The starting design is a 68-residue minibinder aimed at a host attachment protein from Gammaproteobacteria. It lays its third strand alongside a strand of the target, while its first helix rests against a neighbouring helix and loop. All structures and binding effects here are computed, not measured, and may be mistaken.

Target sequence: MSAAWVVVADTSRARIFSAEKPASSLVEIQTLAHPEARLHEGDLVSDTAGRDRSSGMRAHNVGHTNDAKQEEASRFASHVCETIECGRVNRHFKKLYVIAAPSFLGMLRKQQTSSVQRVIAGEVSKNLSSHNLNDIRKSLPEYL

Starting binder sequence: DDLYYYLLRQAIRVAMRAMGLDEETARRVIRIDIRFEPLPDGEFVRIVTLYNIETGEEYRFYYRFYVN

Modelled complex:
Amino acid sequence: MSAAWVVVADTSRARIFSAEKPASSLVEIQTLAHPEARLHEGDLVSDTAGRDRSSGMRAHNVGHTNDAKQEEASRFASHVCETIECGRVNRHFKKLYVIAAPSFLGMLRKQQTSSVQRVIAGEVSKNLSSHNLNDIRKSLPEYL
Amino acid sequence: DDLYYYLLRQAIRVAMRAMGLDEETARRVIRIDIRFEPLPDGEFVRIVTLYNIETGEEYRFYYRFYVN
Repeated sequence: MSAAWVVVADTSRARIFSAEKPASSLVEIQTLAHPEARLHEGDLVSDTAGRDRSSGMRAHNVGHTNDAKQEEASRFASHVCETIECGRVNRHFKKLYVIAAPSFLGMLRKQQTSSVQRVIAGEVSKNLSSHNLNDIRKSLPEYL
Repeated sequence: DDLYYYLLRQAIRVAMRAMGLDEETARRVIRIDIRFEPLPDGEFVRIVTLYNIETGEEYRFYYRFYVN
């Protein structure tokens, strides 16, 4: 059982780190990726050279802009929360730290179980998903 | 009394470390809220919130304990 898990997430991926002891450095143990965000991004990028294929797709994607992105983000938040609950039930960590930009942090909070909420020791409303391990560790207390 | 000032000092250290601020700047731009809330089963939580008025970043830490 590690002293802590640290989850650093945005709408596209979640990086999970463990700290064996309260003063330990972090070890990245898992990455979750949002496959549907990748598919839609790839479609848009691949269509830049094939403009004629994308004009009809753009009209069909109007409903996919904000509402569909929110649904995709919510589904990914649910997947992240399921992974956290699984780790809690299996006693992989004592404390949880969550790092995400405000909107995604809010999505995670809405879907966390009360059992997970009871082990949350910190939340950082900042997108550190592309940052190195040192930057992530600095955003947290010296003793986890 | 002594606990409050200890927690305030620790909060400033966290802000300085995480945000790369010197102490004078941290005291100027960081807003600190410390709350004490009861939990079920006789447990309590101390909630420390750090808010940077220049960046909008928020750091929130939960310290759970029992009072005998």

The paired strands are joined by backbone hydrogen bonds from binder Glu58, Arg60 and Tyr62 to target Ser125, Glu123 and Ala121, respectively. Each step makes replacements in the binder and is compared with the current lead, the best design so far.

## Step 1: Glu57

Binder Glu57, in the third strand, forms a salt bridge with target Lys126. What does the shorter acid of p.Glu57Asp do?

Result: The variant is predicted to bind more tightly and becomes the current lead. Asp57 keeps the salt bridge. A shorter side chain may lose less freedom on binding, though the contacts show no difference.

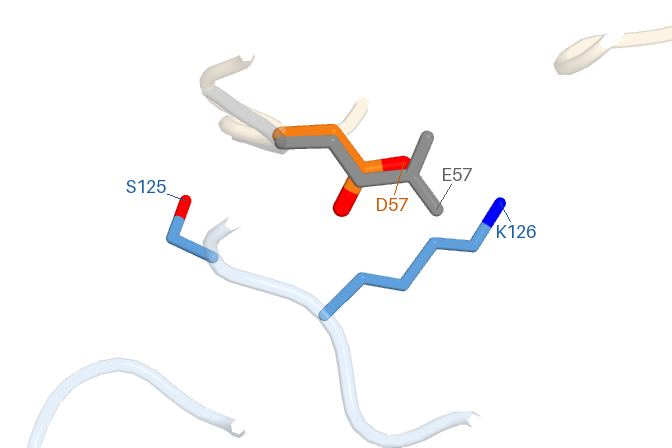
p.Glu57Asp near target Ser125 and Lys126, with the old side chain gray, the new one orange and target residues blue. In every panel, a dashed line is a polar contact in that particular model; some don't hold up in repeat predictions, and the text doesn't count them.

## Step 2: Tyr59 and Tyr62

On the same strand, Tyr59 lies against target Val124 and Ser139, while Tyr62 contacts Ile120 and Ala121 and hydrogen-bonds to Glu123. How do p.Tyr59Met and p.Tyr62Arg fare together?

Result: The modelled interface deteriorates sharply, and the binder cannot be placed reliably. Two aromatic rings go at once, so this step cannot apportion the loss.

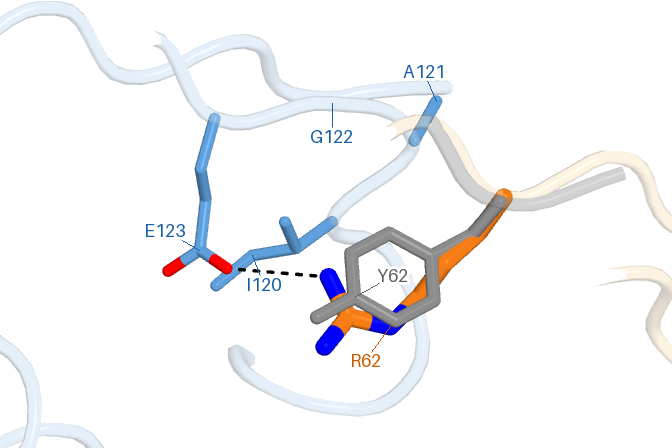
p.Tyr62Arg beside target Ile120, Ala121, Gly122 and Glu123.

## Step 3: Tyr62

What if p.Tyr62Arg is made alone, replacing only the ring that meets target Ile120, Ala121 and Glu123?

Result: This is expected to be a far weaker binder, again with an uncertain placement, so the replacement is damaging by itself. Arginine could in principle pair with Glu123, but it probably cannot stand in for a flat ring against the target's nonpolar loop.

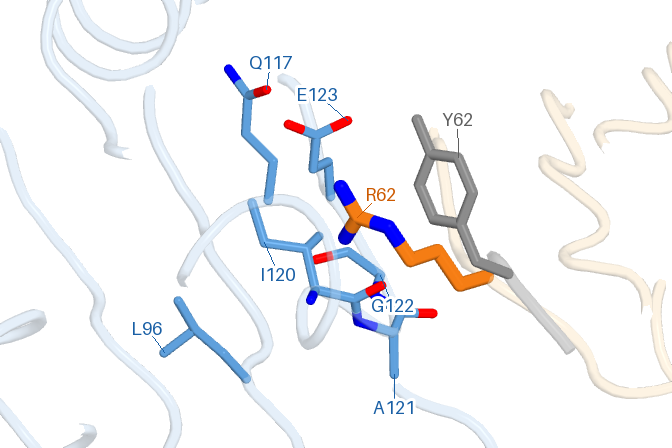
p.Tyr62Arg laid onto the earlier design's pose, near target Leu96, Gln117 and Ile120 through Glu123.

## Step 4: Val14

Val14, in the first helix, only grazes target Lys138, Ser139 and Pro141. What comes of p.Val14Thr, which trades a methyl group for a hydroxyl?

Result: The variant is predicted to bind more weakly. Thr14 settles against target Leu140 and Pro141, but binder Phe61 loses touch with target Tyr97 and Gly122. That displacement may cost more than the threonine gains.

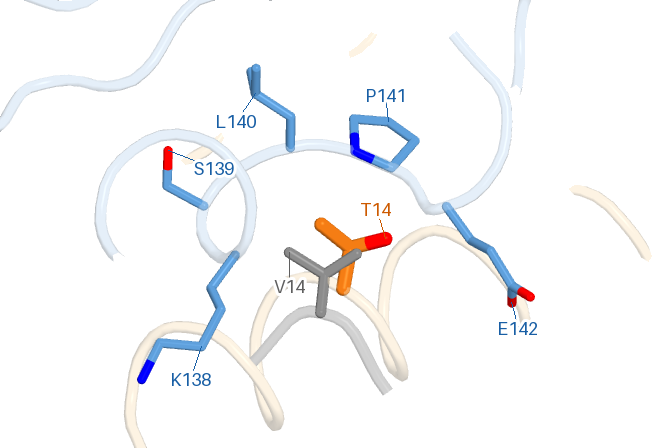
p.Val14Thr beside target Lys138 through Glu142.

## Step 5: Thr25

Thr25, in the second helix, has no lasting contact with the target. Does p.Thr25Ala matter?

Result: The modelled interface improves, and Ala25 joins Asp57 in the current lead. It makes no lasting contact either, and binder Ala18 loses its contact with target Ser139. The contacts do not explain the gain, though alanine's preference for helices may steady the binder.

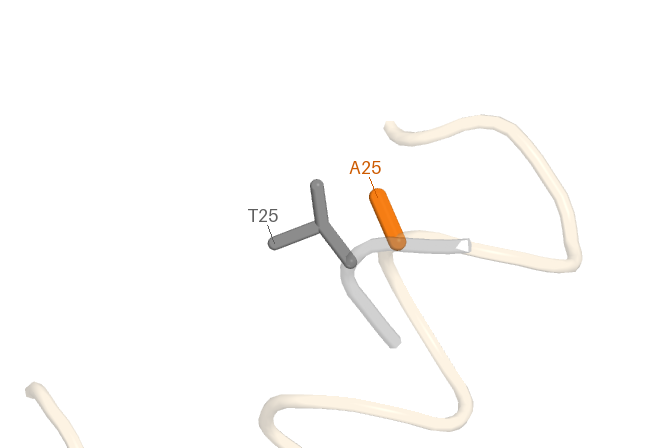
p.Thr25Ala, with no target residue close enough to be drawn.

## Step 6: Tyr62

Tyr62 still meets target Ile120, Ala121 and Glu123. How does p.Tyr62Arg behave with Ala25 present?

Result: Predicted binding is again far weaker, with no dependable placement. The change in the second helix apparently does nothing to make up for the missing ring.

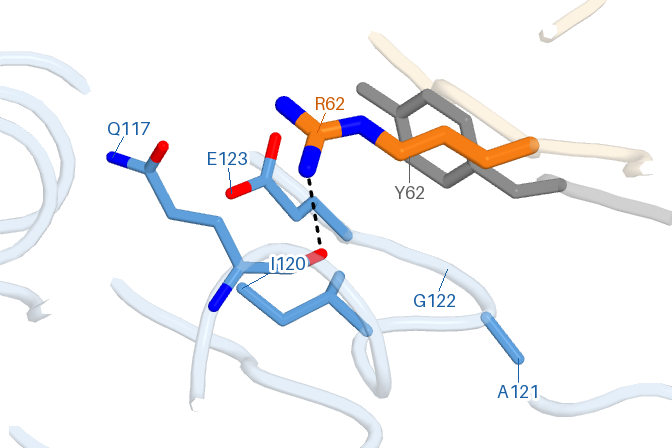
p.Tyr62Arg near target Gln117 and Ile120 through Glu123.

## Step 7: Val14

In the current lead, Val14 rests against target Pro141. What does p.Val14Thr do in this setting?

Result: The modelled interface deteriorates. Thr14 touches target Leu140 and Pro141, and binder Ala18 regains target Ser139, but binder Phe61 again parts from target Tyr97 and Gly122. The repeat suggests that the seating of Phe61 matters.

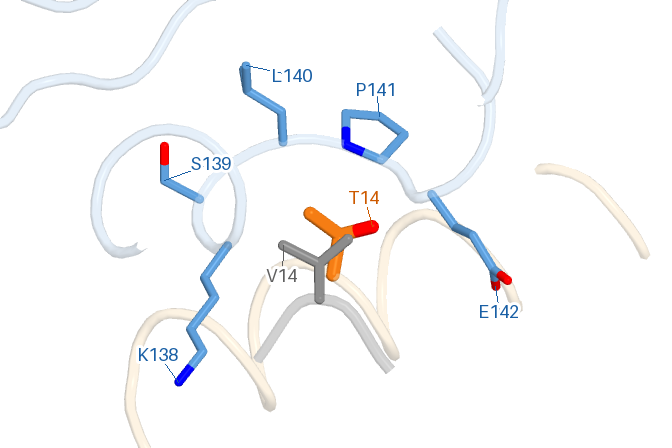
p.Val14Thr alongside target Lys138 through Glu142.

## Step 8: Arg60

Arg60 pairs its backbone with target Glu123, and its positive charge sits near target Arg109. What follows from the small, neutral side chain of p.Arg60Ser?

Result: The variant is expected to be a much weaker binder, and its position on the target is uncertain. Removing a like charge might seem helpful, so the contacts offer no clear explanation. Arginine may support the strand better, or be drawn to the nearby acid of Glu123.

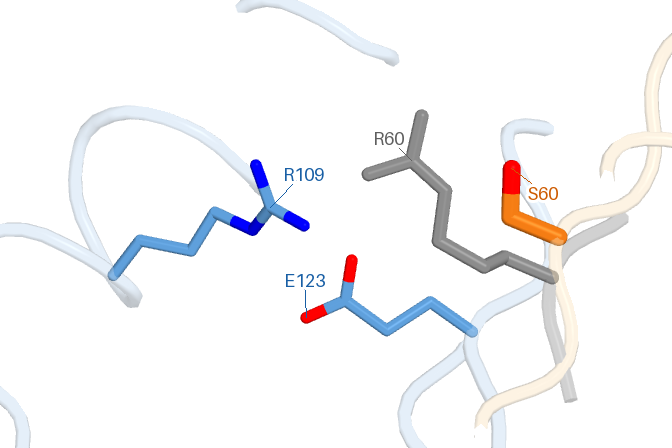
p.Arg60Ser with target Arg109 and Glu123.

## Step 9: Arg64

Further along the third strand, Arg64 hydrogen-bonds to the backbone of target Gln117, Arg118 and Ile120, where a helix ends. What is the effect of p.Arg64Pro?

Result: The modelled interface deteriorates badly. Pro64 makes no lasting contact, and a new one between binder Tyr62 and target Gly122 does not compensate. Helix ends expose carbonyl oxygens that suit arginine, and proline has no hydrogen bond to donate.

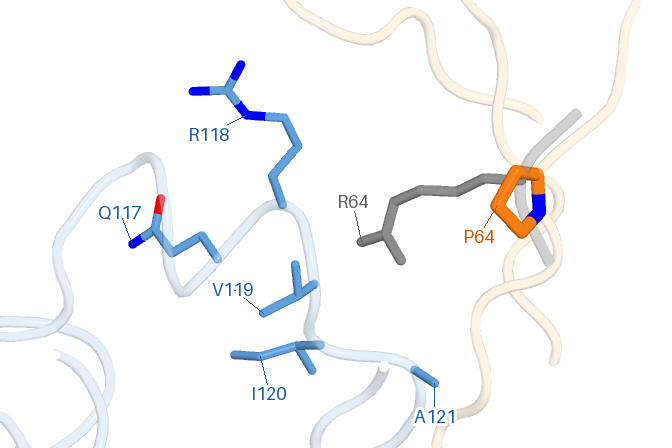
p.Arg64Pro near target Gln117 through Ala121.

## Step 10: Val14 and Phe36

Val14 touches target Pro141, while Phe36, in the first strand, has no lasting target contact. What happens when p.Val14Thr is combined with p.Phe36Pro?

Result: The variant is predicted to bind far more weakly. Thr14 still touches Pro141, and Pro36 stays off the interface. The threonine alone cost less in this same lead, so proline probably adds to the damage, perhaps by disrupting the binder's sheet.

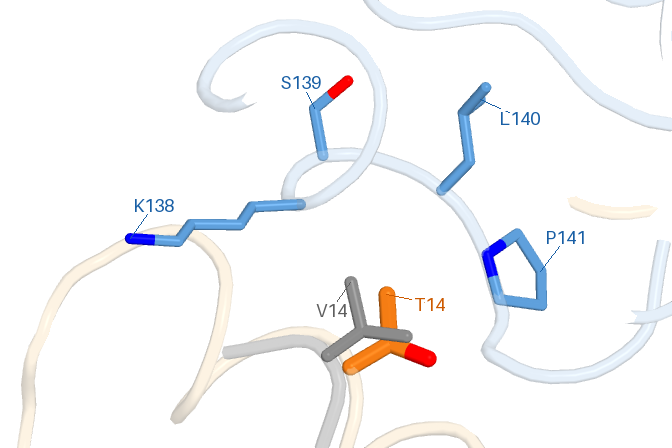
p.Val14Thr near target Lys138 through Pro141.

## Step 11: Glu58

Glu58 hydrogen-bonds to target Ser125 through its backbone. How does the large, nonpolar ring of p.Glu58Phe fare?

Result: Predicted binding is essentially unchanged, and the current lead stands. Phe58 keeps the hydrogen bonds and lies against target Leu105 and Ser125. Binder Tyr59 gains a hydrogen bond to target Lys126, while binder Asp57 loses its salt bridge there. The gains and the loss may cancel.

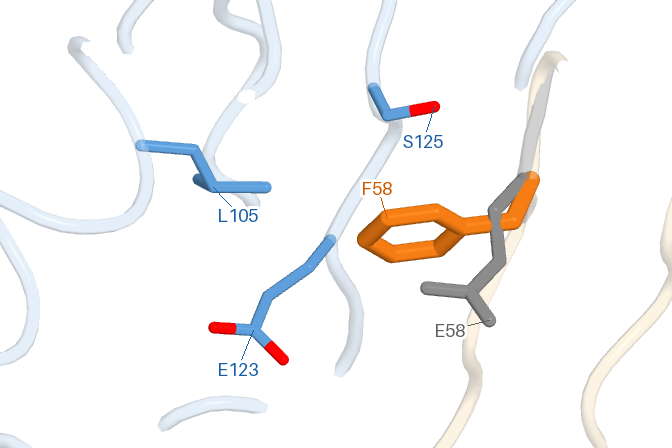
p.Glu58Phe with target Leu105, Glu123 and Ser125.

## Step 12: Arg64

Arg64 reaches the backbone of target Gln117, Arg118 and Ile120. What does reversing its charge with p.Arg64Asp do?

Result: This is expected to be a far weaker binder. Asp64 holds no lasting contact, although binder Ala18 regains target Ser139. Since both aspartate and proline fare badly, the likely common cause is the loss of arginine's long reach and hydrogen-bond donors.

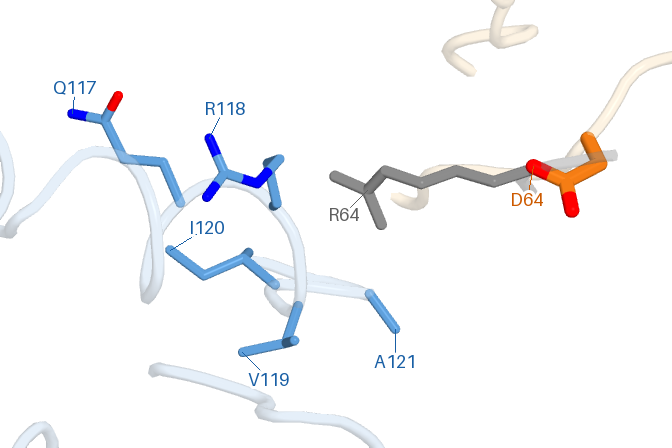
p.Arg64Asp near target Gln117 through Ala121.

## Step 13: Tyr59

Tyr59 spans target Val124 and Ser139. How does the branched side chain of p.Tyr59Ile compare?

Result: The modelled interface deteriorates. Ile59 keeps Val124 but misses Ser139. Binder Ala18 picks up target Ser139 and Lys126, while binder Asp57 loses its salt bridge to Lys126. Isoleucine seems too short to bridge the target's strand and helix.

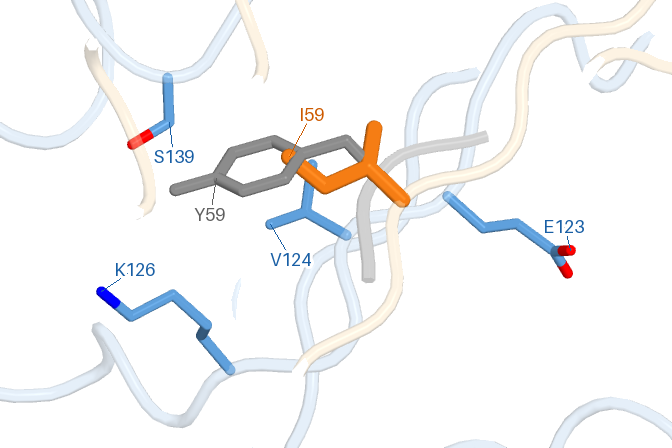
p.Tyr59Ile with target Glu123, Val124, Lys126 and Ser139.

## Step 14: Phe61

Phe61, in the third strand, sits among target Tyr97, Gly122, Leu140 and Pro141. What does the added hydroxyl of p.Phe61Tyr change?

Result: The variant is predicted to bind much more weakly. Tyr61 hydrogen-bonds to the backbone of target Ser139 and keeps Pro141, but loses Tyr97, Gly122 and Leu140. The hydroxyl probably shifts the ring out of a snug, largely nonpolar pocket.

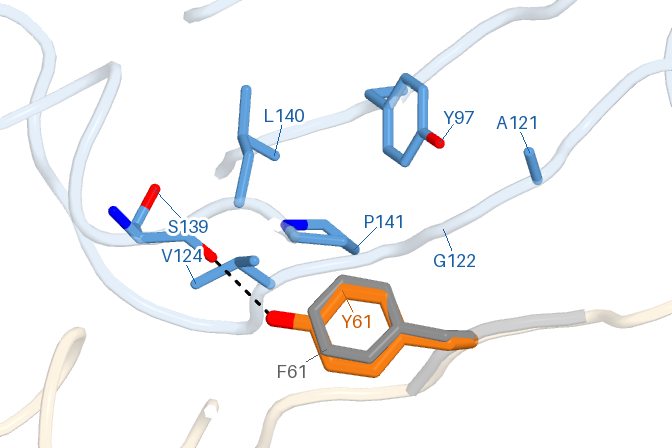
p.Phe61Tyr among target Tyr97, Gly122, Val124 and Ser139 through Pro141.

## Step 15: Glu58

Glu58 uses its backbone to hold target Ser125. What happens when p.Glu58Asp shortens its side chain?

Result: The modelled interface deteriorates sharply. Asp58 keeps the backbone-to-backbone pairing but loses the bond to the Ser125 side chain, while binder Ala18 regains target Ser139. Phenylalanine was tolerated here, so charge is unlikely to be the requirement. Aspartate's poor fit in strands may disturb the local geometry.

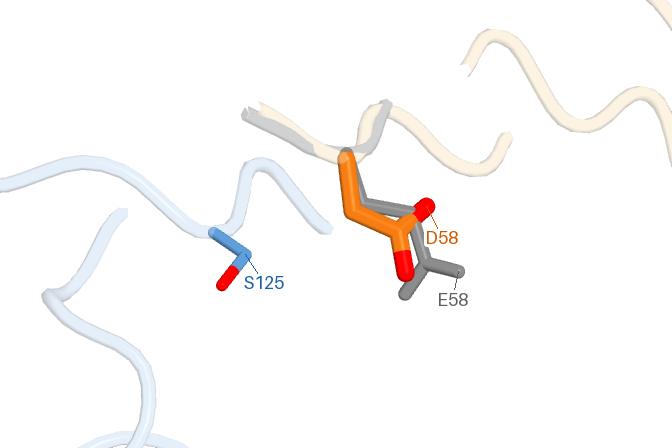
p.Glu58Asp beside target Ser125.

## Step 16: Arg13

Arg13, in the first helix, just brushes target Glu142. What does the bulky ring of p.Arg13Trp bring?

Result: The variant is expected to be a weaker binder. Trp13 also only brushes Glu142, so the contacts say little. A loose attraction between opposite charges may have been lost.

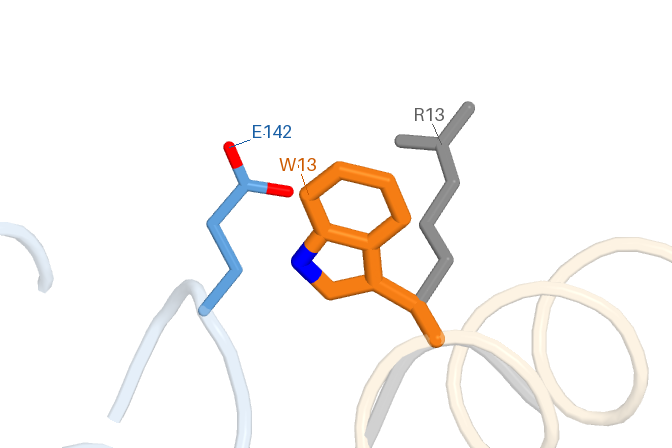
p.Arg13Trp near target Glu142.

## Step 17: Ala26 and Tyr51

Neither Ala26, in the second helix, nor Tyr51, in the second strand, has a lasting target contact. What do p.Ala26Val and p.Tyr51Leu do together?

Result: The variant is predicted to bind more tightly, and both replacements enter the current lead. Both positions stay off the interface, while binder Ala18 regains target Ser139. The binder's own packing may improve, but neither replacement can be credited separately.

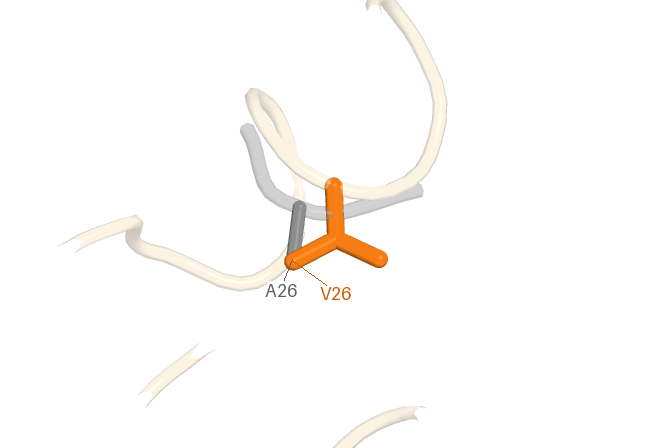
p.Ala26Val, with no target residue near enough to be drawn.

## Step 18: Val14

Val14 still rests against target Pro141. How does p.Val14Thr fare with Val26 and Leu51 present?

Result: The modelled interface holds about level, and the current lead is kept. Thr14 only skims target Lys138 through Pro141, and binder Arg17 loses its hydrogen bond to the backbone of target Lys138. This time binder Phe61 keeps its contacts, which may explain why threonine is tolerated.

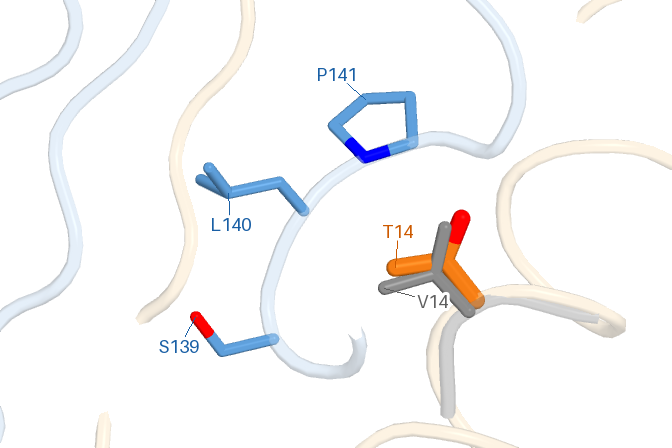
p.Val14Thr beside target Ser139, Leu140 and Pro141.

## What this target wants

The best design carries p.Thr25Ala, p.Ala26Val, p.Tyr51Leu and p.Glu57Asp. It is predicted to bind far more tightly than the starting design, and its interface is modelled with confidence.

Final binder sequence: DDLYYYLLRQAIRVAMRAMGLDEEAVRRVIRIDIRFEPLPDGEFVRIVTLLNIETGDEYRFYYRFYVN

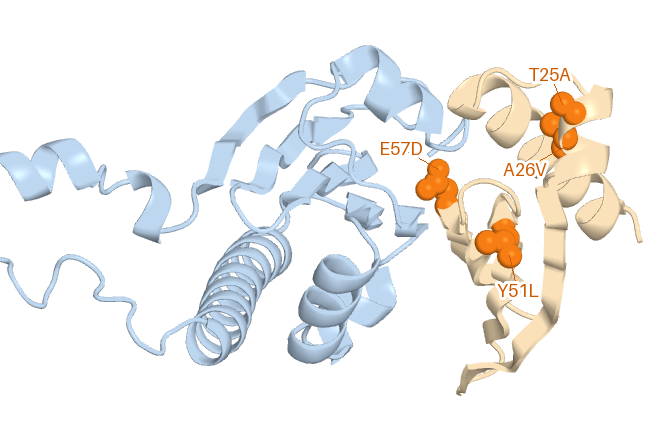
The final complex, with the target pale blue, the binder pale orange and side chains that differ from the start as orange spheres.

The predictions favor a binder strand paired with target Ala121 through Ser125, carrying aromatic side chains. They prefer tyrosine at binder position 59 to span target Val124 and Ser139, phenylalanine at 61 for the pocket around Tyr97 and Pro141, and tyrosine at 62 against Ile120 and Ala121. Arginine is favored at 64, where it meets the backbone at the end of a target helix, and at 60, despite nearby target Arg109. Aspartate suits position 57, opposite target Lys126, while 58 accepts glutamate or phenylalanine.

In the binder's first helix, Arg17 and Ala18 hold target Lys138 through Leu140. The predictions prefer arginine to tryptophan at 13, and valine is the safer choice at 14. They also reward some changes away from the interface, possibly through a steadier fold.

In these models, the things to avoid are a hydroxyl on the ring at 61, arginine at 62, isoleucine at 59, serine at 60, aspartate at 58 or 64, and proline at 64 and probably at 36.